Engineer: What surface of the target does the binder cover?

Analyst: A long, largely hydrophobic face formed by helices of a two-component system histidine kinase from Halanaerobium, possibly just one domain of that protein. Nothing here is measured: the structures are predicted, and each effect is judged from a computed assessment of the interface.

Engineer: The target sequence is: MKNQMINKLKNNIEIVEEKLKNYDPEQSNEIKQKNLNIIASALKTIYSYIEVSMGINDREVENIKIKYRNLDHQYKKLKKKLDNAPDDTKKNYLT

The starting design, an 89-residue minibinder, is: SKELRRAMRPVLKSMRIVLAIIFQLMKLLGGGSDDEDFADLFGFDFDDAPDAVDFSGVTDQDLLNKALEKFIPMIKDLVKPIKEVVDQL

Here is the predicted structure of the unmutated complex.
Amino acid sequence: MKNQMINKLKNNIEIVEEKLKNYDPEQSNEIKQKNLNIIASALKTIYSYIEVSMGINDREVENIKIKYRNLDHQYKKLKKKLDNAPDDTKKNYLT
Amino acid sequence: SKELRRAMRPVLKSMRIVLAIIFQLMKLLGGGSDDEDFADLFGFDFDDAPDAVDFSGVTDQDLLNKALEKFIPMIKDLVKPIKEVVDQL
Repeated sequence: MKNQMINKLKNNIEIVEEKLKNYDPEQSNEIKQKNLNIIASALKTIYSYIEVSMGINDREVENIKIKYRNLDHQYKKLKKKLDNAPDDTKKNYLT
Repeated sequence: SKELRRAMRPVLKSMRIVLAIIFQLMKLLGGGSDDEDFADLFGFDFDDAPDAVDFSGVTDQDLLNKALEKFIPMIKDLVKPIKEVVDQL
């Protein structure tokens, strides 16, 4: 059981490292998204194994969820402005 | 292993932040879906979220490319302490 968990941790670490090593900024957005999803899934698996073994406090998790919802709200506002703008007016929203 | 747990708490918080950033990048790439299964697994400590990542003049594609260039090294830096802990198990 412990060796099986360690092997799963090592396999997921290798997945993340391989995707980072092979990162290609010239790839399409679809491929970049697919690779990010694979990295995220591997990191979630690593996180879950470590979190279960450490017994993370639920209140700390709840505070982090509140911070994420604020970030997600700001992201949705930016995305909506970008989606509604013509291509040559898609510009930074700094100042 | 009480010491291991204390050493891993900052790593877990960093993982939540990186996952939240990756999640935001995936939304920029592919769509504005708002309900995600990661809502309870992420963390964030930026003062002004992704729009604090200063990309003057960036289009959607340029924003994504710049964000990825910034966060790839952060993900690499996160993996190193995880590997050190796994090696001690």

How do they fit together?

Analyst: The binder's helix 1 runs from the target's M54 past Y47 and L43 to Q33. Its helix 3 lies along the target's K32, L20 and I13. Each variant is compared with the template, the highest-ranking design up to that point.

Engineer: What does G31->A do? This binder loop glycine has no steady target contact.

Analyst: The variant ranks lower. Alanine reaches the target's Q33, but the pose shifts and the binder's M26 loses its backbone hydrogen bond to that residue. The loop may need glycine's backbone freedom.

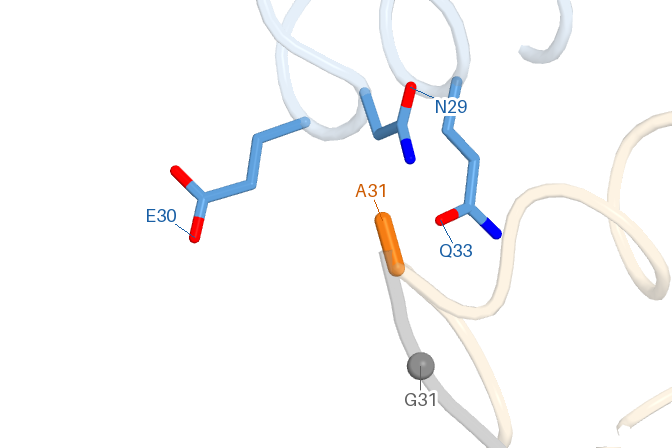
G31->A near the target's N29, E30 and Q33, with the old residue in gray, the new one in orange and target residues in blue. Dashes in these pictures mark polar contacts in a single prediction; the text follows the consensus of the predictions, so the two can differ.

Engineer: In helix 1, the binder's L19 rests against the target's A40, L43 and K44. What about L19->V?

Analyst: It ranks lower, and the prediction settles on no reliable pose. Valine is shorter and less suited to helices, so it probably fills this spot poorly.

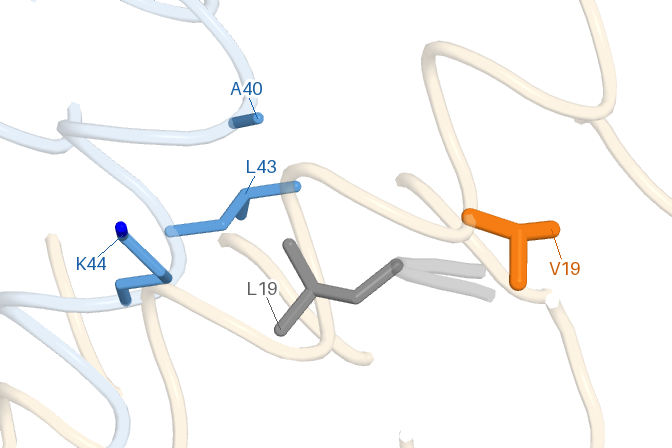
L19->V beside the target's A40, L43 and K44.

Engineer: The binder's R16, also in helix 1, lies against the target's Y47 and hydrogen-bonds to it. And R16->K?

Analyst: That mutation ranks lower. Lysine still touches Y47 but makes no hydrogen bond, and in the shifted pose the binder's R5 loses its bond to the target's M54 backbone. Arginine's reach and broad guanidinium group seem to matter beyond the charge.

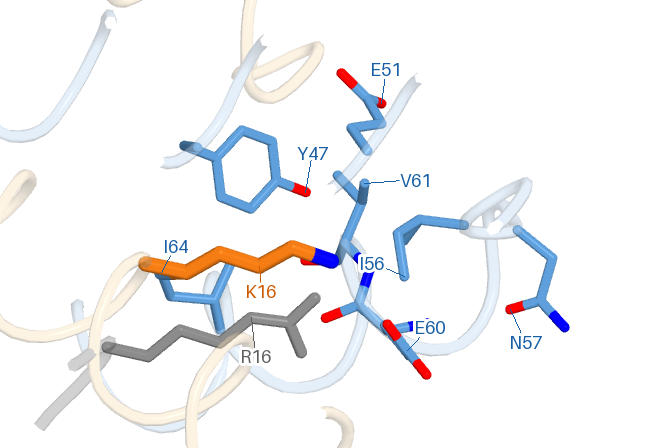
R16->K with the target's Y47 and nearby residues, including I56 and E60.

Engineer: What happens with N65->Y in helix 3, where the asparagine hydrogen-bonds to the target's K32?

Analyst: The result ranks lower, with an uncertain binding arrangement. A bulky ring may be a poor substitute for a small amide at this polar edge.

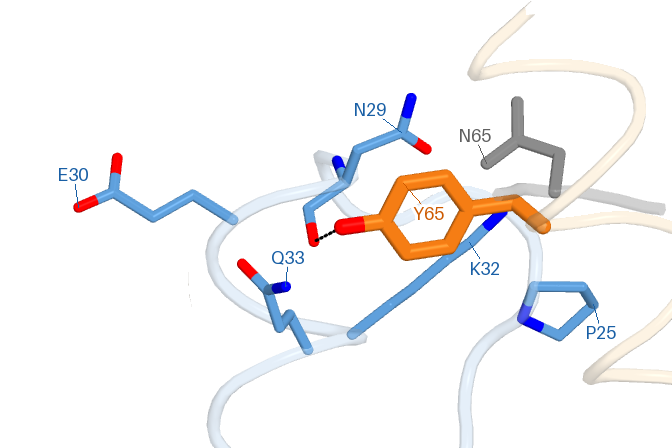
N65->Y near the target's N29, K32 and Q33.

Engineer: F44->V changes a binder loop residue with no lasting target contact. Does it matter?

Analyst: Yes, it ranks lower, and no dependable pose emerges. The contacts don't explain this, though the ring might support the loop's shape.

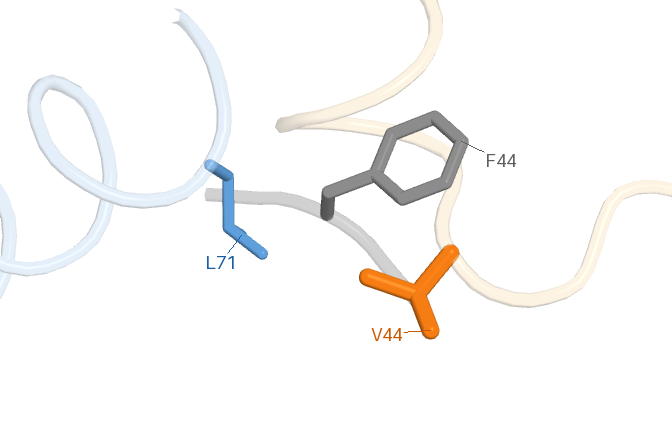
F44->V with the target's L71.

Engineer: And G32->V, at another loop glycine that stays clear of the target?

Analyst: This ranks lower than the template. Valine makes no steady contact either. The pose moves, bringing the binder's F42 against the target's Y47 and breaking the bond from the binder's M26 to the target's Q33. A branched residue may restrict the turn.

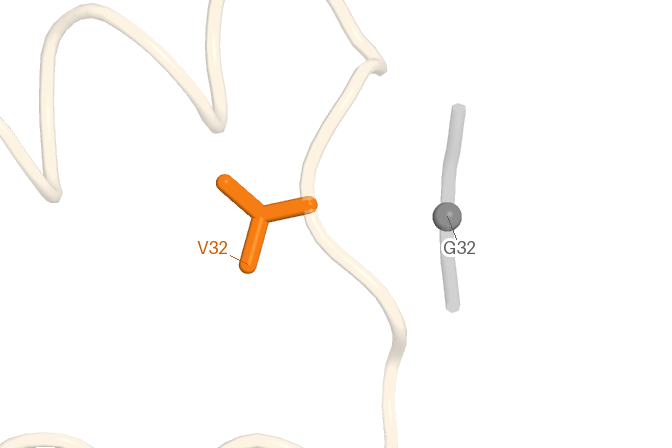
G32->V, with no target residue close enough to draw.

Engineer: In helix 3, the binder's F71 has no consistent target contact. How does F71->L fare?

Analyst: It ranks far higher and becomes the template. Leucine meets the target's L36, and the binder resettles. Its L64 takes over from its L29 against the target's N29 and K32, and its R5 forms a salt bridge with the target's D58. The smaller, flexible side chain probably lets the helices seat better. The binder's M26 loses its hydrogen bond here too, so that loss alone cannot explain the earlier drops.

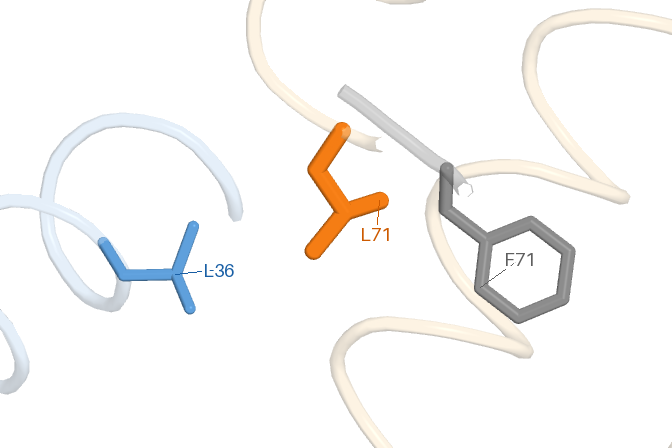
F71->L beside the target's L36.

Engineer: The binder's K76, further along helix 3, leans on the target's L20. What comes of K76->L?

Analyst: A variant that ranks lower. Leucine keeps that contact, but the pose changes, and the binder's I22 and L64 leave the target's A40 and N29. Lysine may already supply enough hydrocarbon while its charged tip suits the solvent.

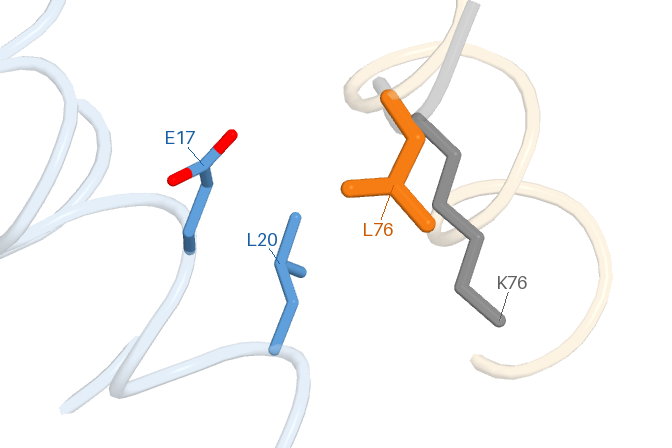
K76->L near the target's E17 and L20.

Engineer: What about K27->R in helix 1, where the lysine has no stable target partner?

Analyst: The ranking is about the same, so the template stays. Arginine finds no partner either, and the two positive side chains appear interchangeable here.

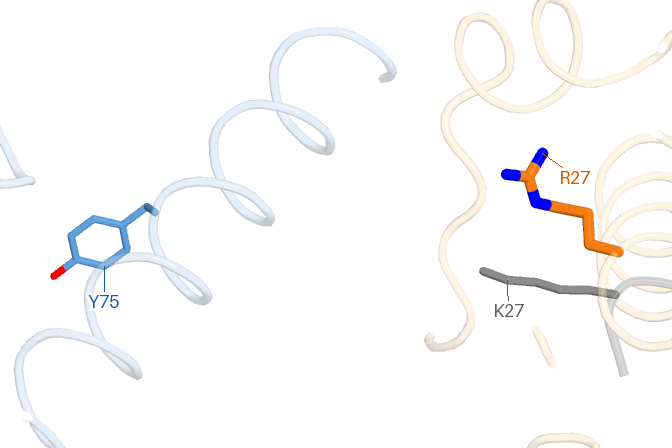
K27->R with the target's Y75.

Engineer: Back at the binder's loop residue F44, which lacks a steady contact, what does F44->Y do?

Analyst: It ranks about level and is not kept. Tyrosine touches the target's K65, while the binder's R5 shifts from the target's D58 to I56. Given the valine result, this position seems to prefer an aromatic ring, with or without a hydroxyl.

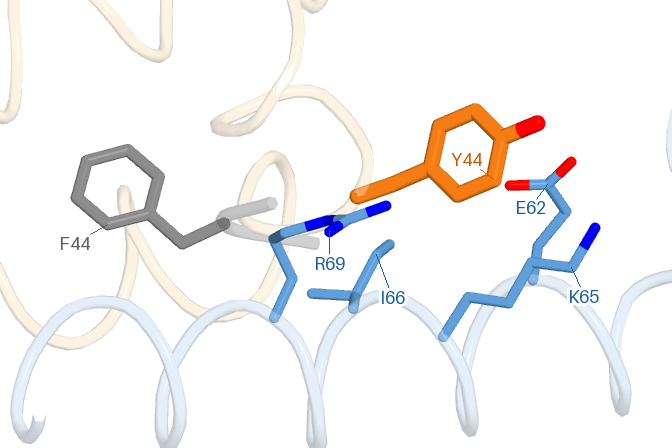
F44->Y near the target's E62, K65, I66 and R69.

Engineer: The binder's V79 in helix 3 sits against the target's E17. How about V79->T?

Analyst: Threonine ranks lower. It only grazes the target's V16 and E17, and as the pose moves, the binder's L71 parts from the target's L36. The shape is similar to valine's, so the polar hydroxyl or weaker helix preference is the likely cause.

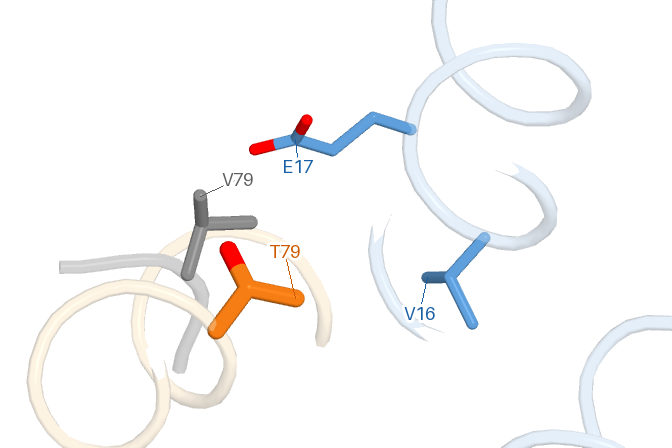
V79->T beside the target's V16 and E17.

Engineer: The binder's last residue, L89, touches the target's S53 and makes a backbone hydrogen bond to its K2. What follows from L89->E?

Analyst: It ranks lower. Glutamate trades those contacts for the target's I6, and the pose shifts. A charge probably suits this hydrophobic end of the face less well than leucine.

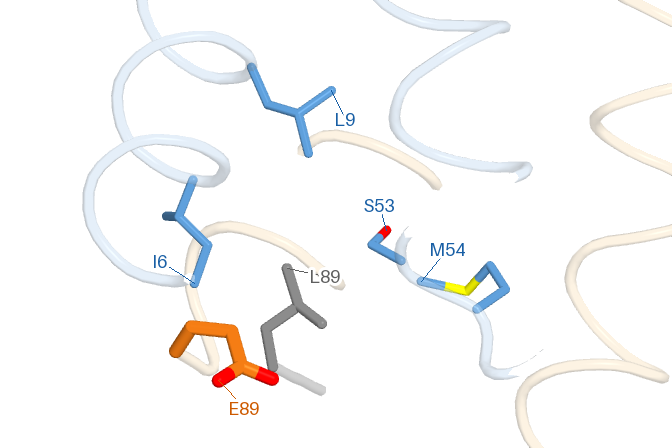
L89->E among the target's I6, L9, S53 and M54.

Engineer: R5->E reverses a charge in helix 1, where the arginine contacts the target's M54 and pairs with its D58. What is the effect?

Analyst: The ranking hardly changes, and the template is retained. Glutamate still lies against M54 in a shifted pose, without the salt bridge. That ion pair apparently contributes little, perhaps because water competes for it.

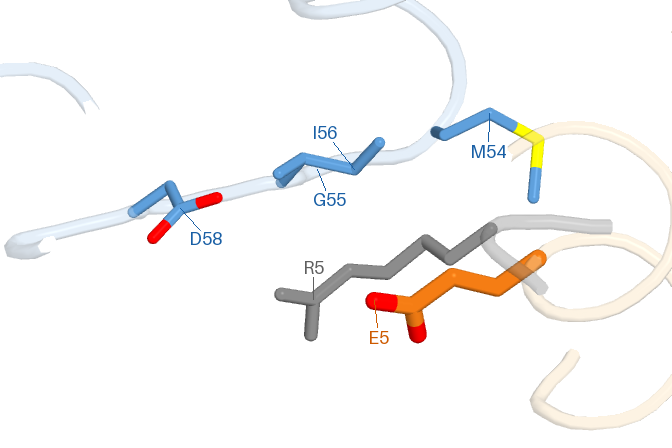
R5->E near the target's M54, G55, I56 and D58.

Engineer: The binder's V18 in helix 1 just brushes the target's L43. What does V18->F give?

Analyst: It ranks far lower, and the binder can no longer be placed with confidence. A light contact need not mean spare room: the ring probably crowds the interface or the binder's own core.

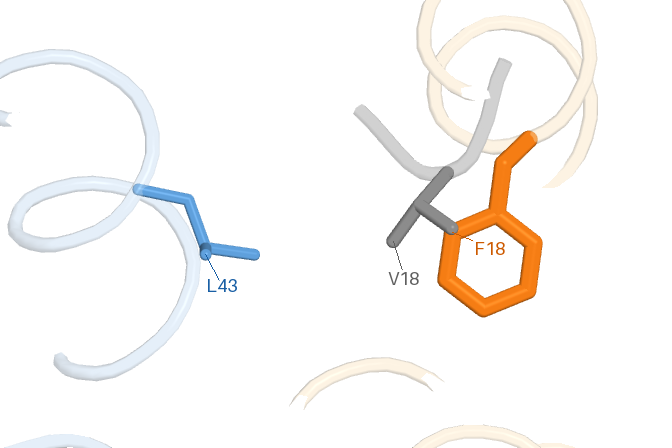
V18->F beside the target's L43.

Engineer: And L71->I, where the binder's leucine meets the target's L36?

Analyst: The isomer ranks lower. Isoleucine holds no steady contact, and the binder moves, its F46 reaching the target's own L71. Since neither phenylalanine nor isoleucine engages L36, leucine's particular shape seems to count for more than hydrophobicity alone.

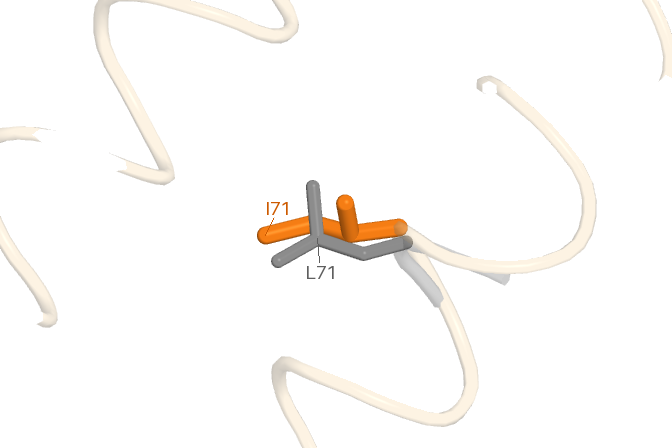
L71->I, with no target residue within drawing range.

Engineer: The binder's I75 in helix 3 nestles against the target's L20 and I39. How does I75->K do?

Analyst: Far lower is where it ranks, with no trustworthy pose. Lysine would probably bury an unpaired charge between those hydrophobic side chains.

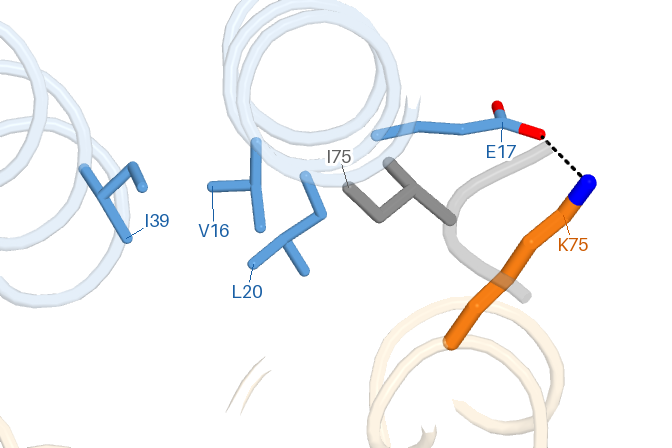
I75->K among the target's V16, E17, L20 and I39.

Engineer: In helix 2, the binder's L41 makes no regular contact with the target. What about L41->K?

Analyst: This variant ranks higher and is the new template, carrying F71->L with it. Lysine has no steady contact either, but the pose adjusts. The binder's M26 regains its bond to the target's Q33, and its L29 replaces its L64 against the target's N29 and K32. Those contacts also return in lower-ranking variants, so they don't explain the gain. Lysine may simply suit a position open to water.

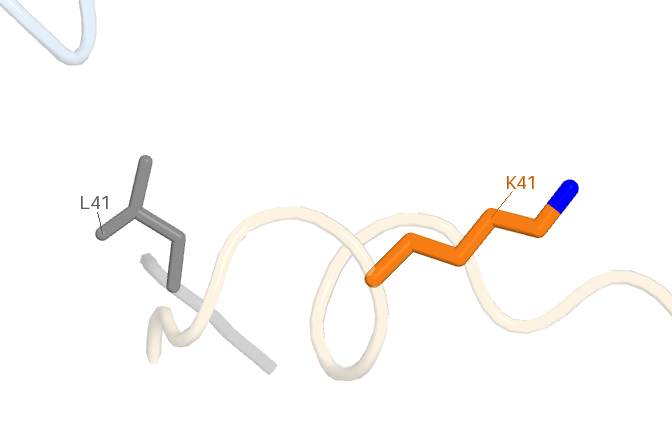
L41->K, with no target residue near enough to show.

Engineer: The binder's L68 in helix 3 only skims the target's Y23, K32 and L36. What happens with L68->Y?

Analyst: It ranks far lower. Tyrosine presses against those residues and hydrogen-bonds to the backbone of K32 and L36, but the pose shifts. The binder's M26 loses its hydrogen bond, and its L29 leaves the target's N29 and K32. The ring may wedge that end of helix 1 away, so richer local contacts can come at the expense of the overall fit.

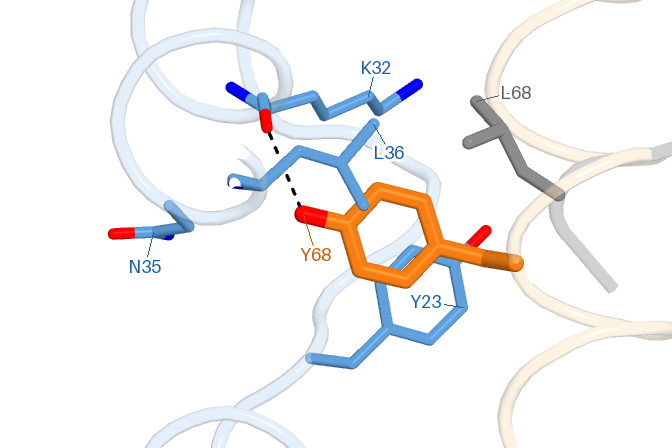
L68->Y among the target's Y23, K32, N35 and L36.

Engineer: Which design comes out best overall?

Analyst: The one with F71->L/L41->K, which ranks far higher than the start and has a confidently predicted interface. Its sequence is: SKELRRAMRPVLKSMRIVLAIIFQLMKLLGGGSDDEDFADKFGFDFDDAPDAVDFSGVTDQDLLNKALEKLIPMIKDLVKPIKEVVDQL

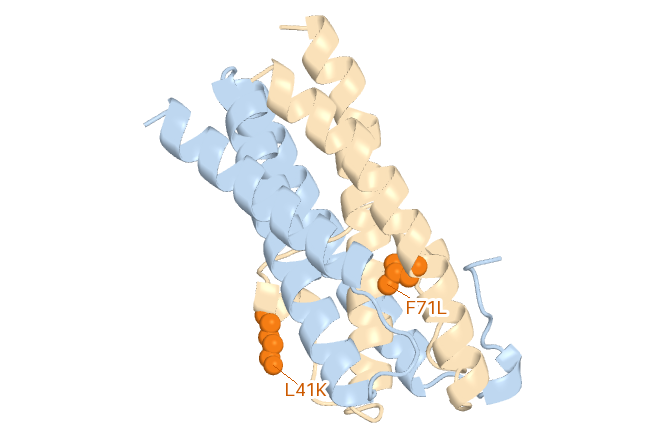
The final complex, with the target in pale blue, the binder in pale orange and the side chains changed from the start as orange spheres.

Engineer: So what does this target want from a binder?

Analyst: The predictions favor closely fitted hydrophobic side chains along helices 1 and 3. The binder's M8, L12, M15 and L19 cover the target's stretch from M54 to A40, while its I72, I75, V79, I82 and V86 follow the strip from Y23 to L9. Of these, substitutions probe only 19, 75 and 79, and each prefers its original residue. Leucine is favored at binder position 71, against the target's L36, and at 89.

Among the binder's polar residues, the predictions favor R16 for the target's Y47, N65 for its K32, K76 beside its L20, and lysine at 41, outside the direct contacts. The binder's loops do better with glycines at 31 and 32 and an aromatic ring at 44, while positions 5 and 27 tolerate the changes tried.

The predictions argue against large rings at binder positions 18, 65, 68 and 71, and against charged or polar groups at 75, 79 and 89. They favor side chains that let both helices sit well together, even over ones that add contacts.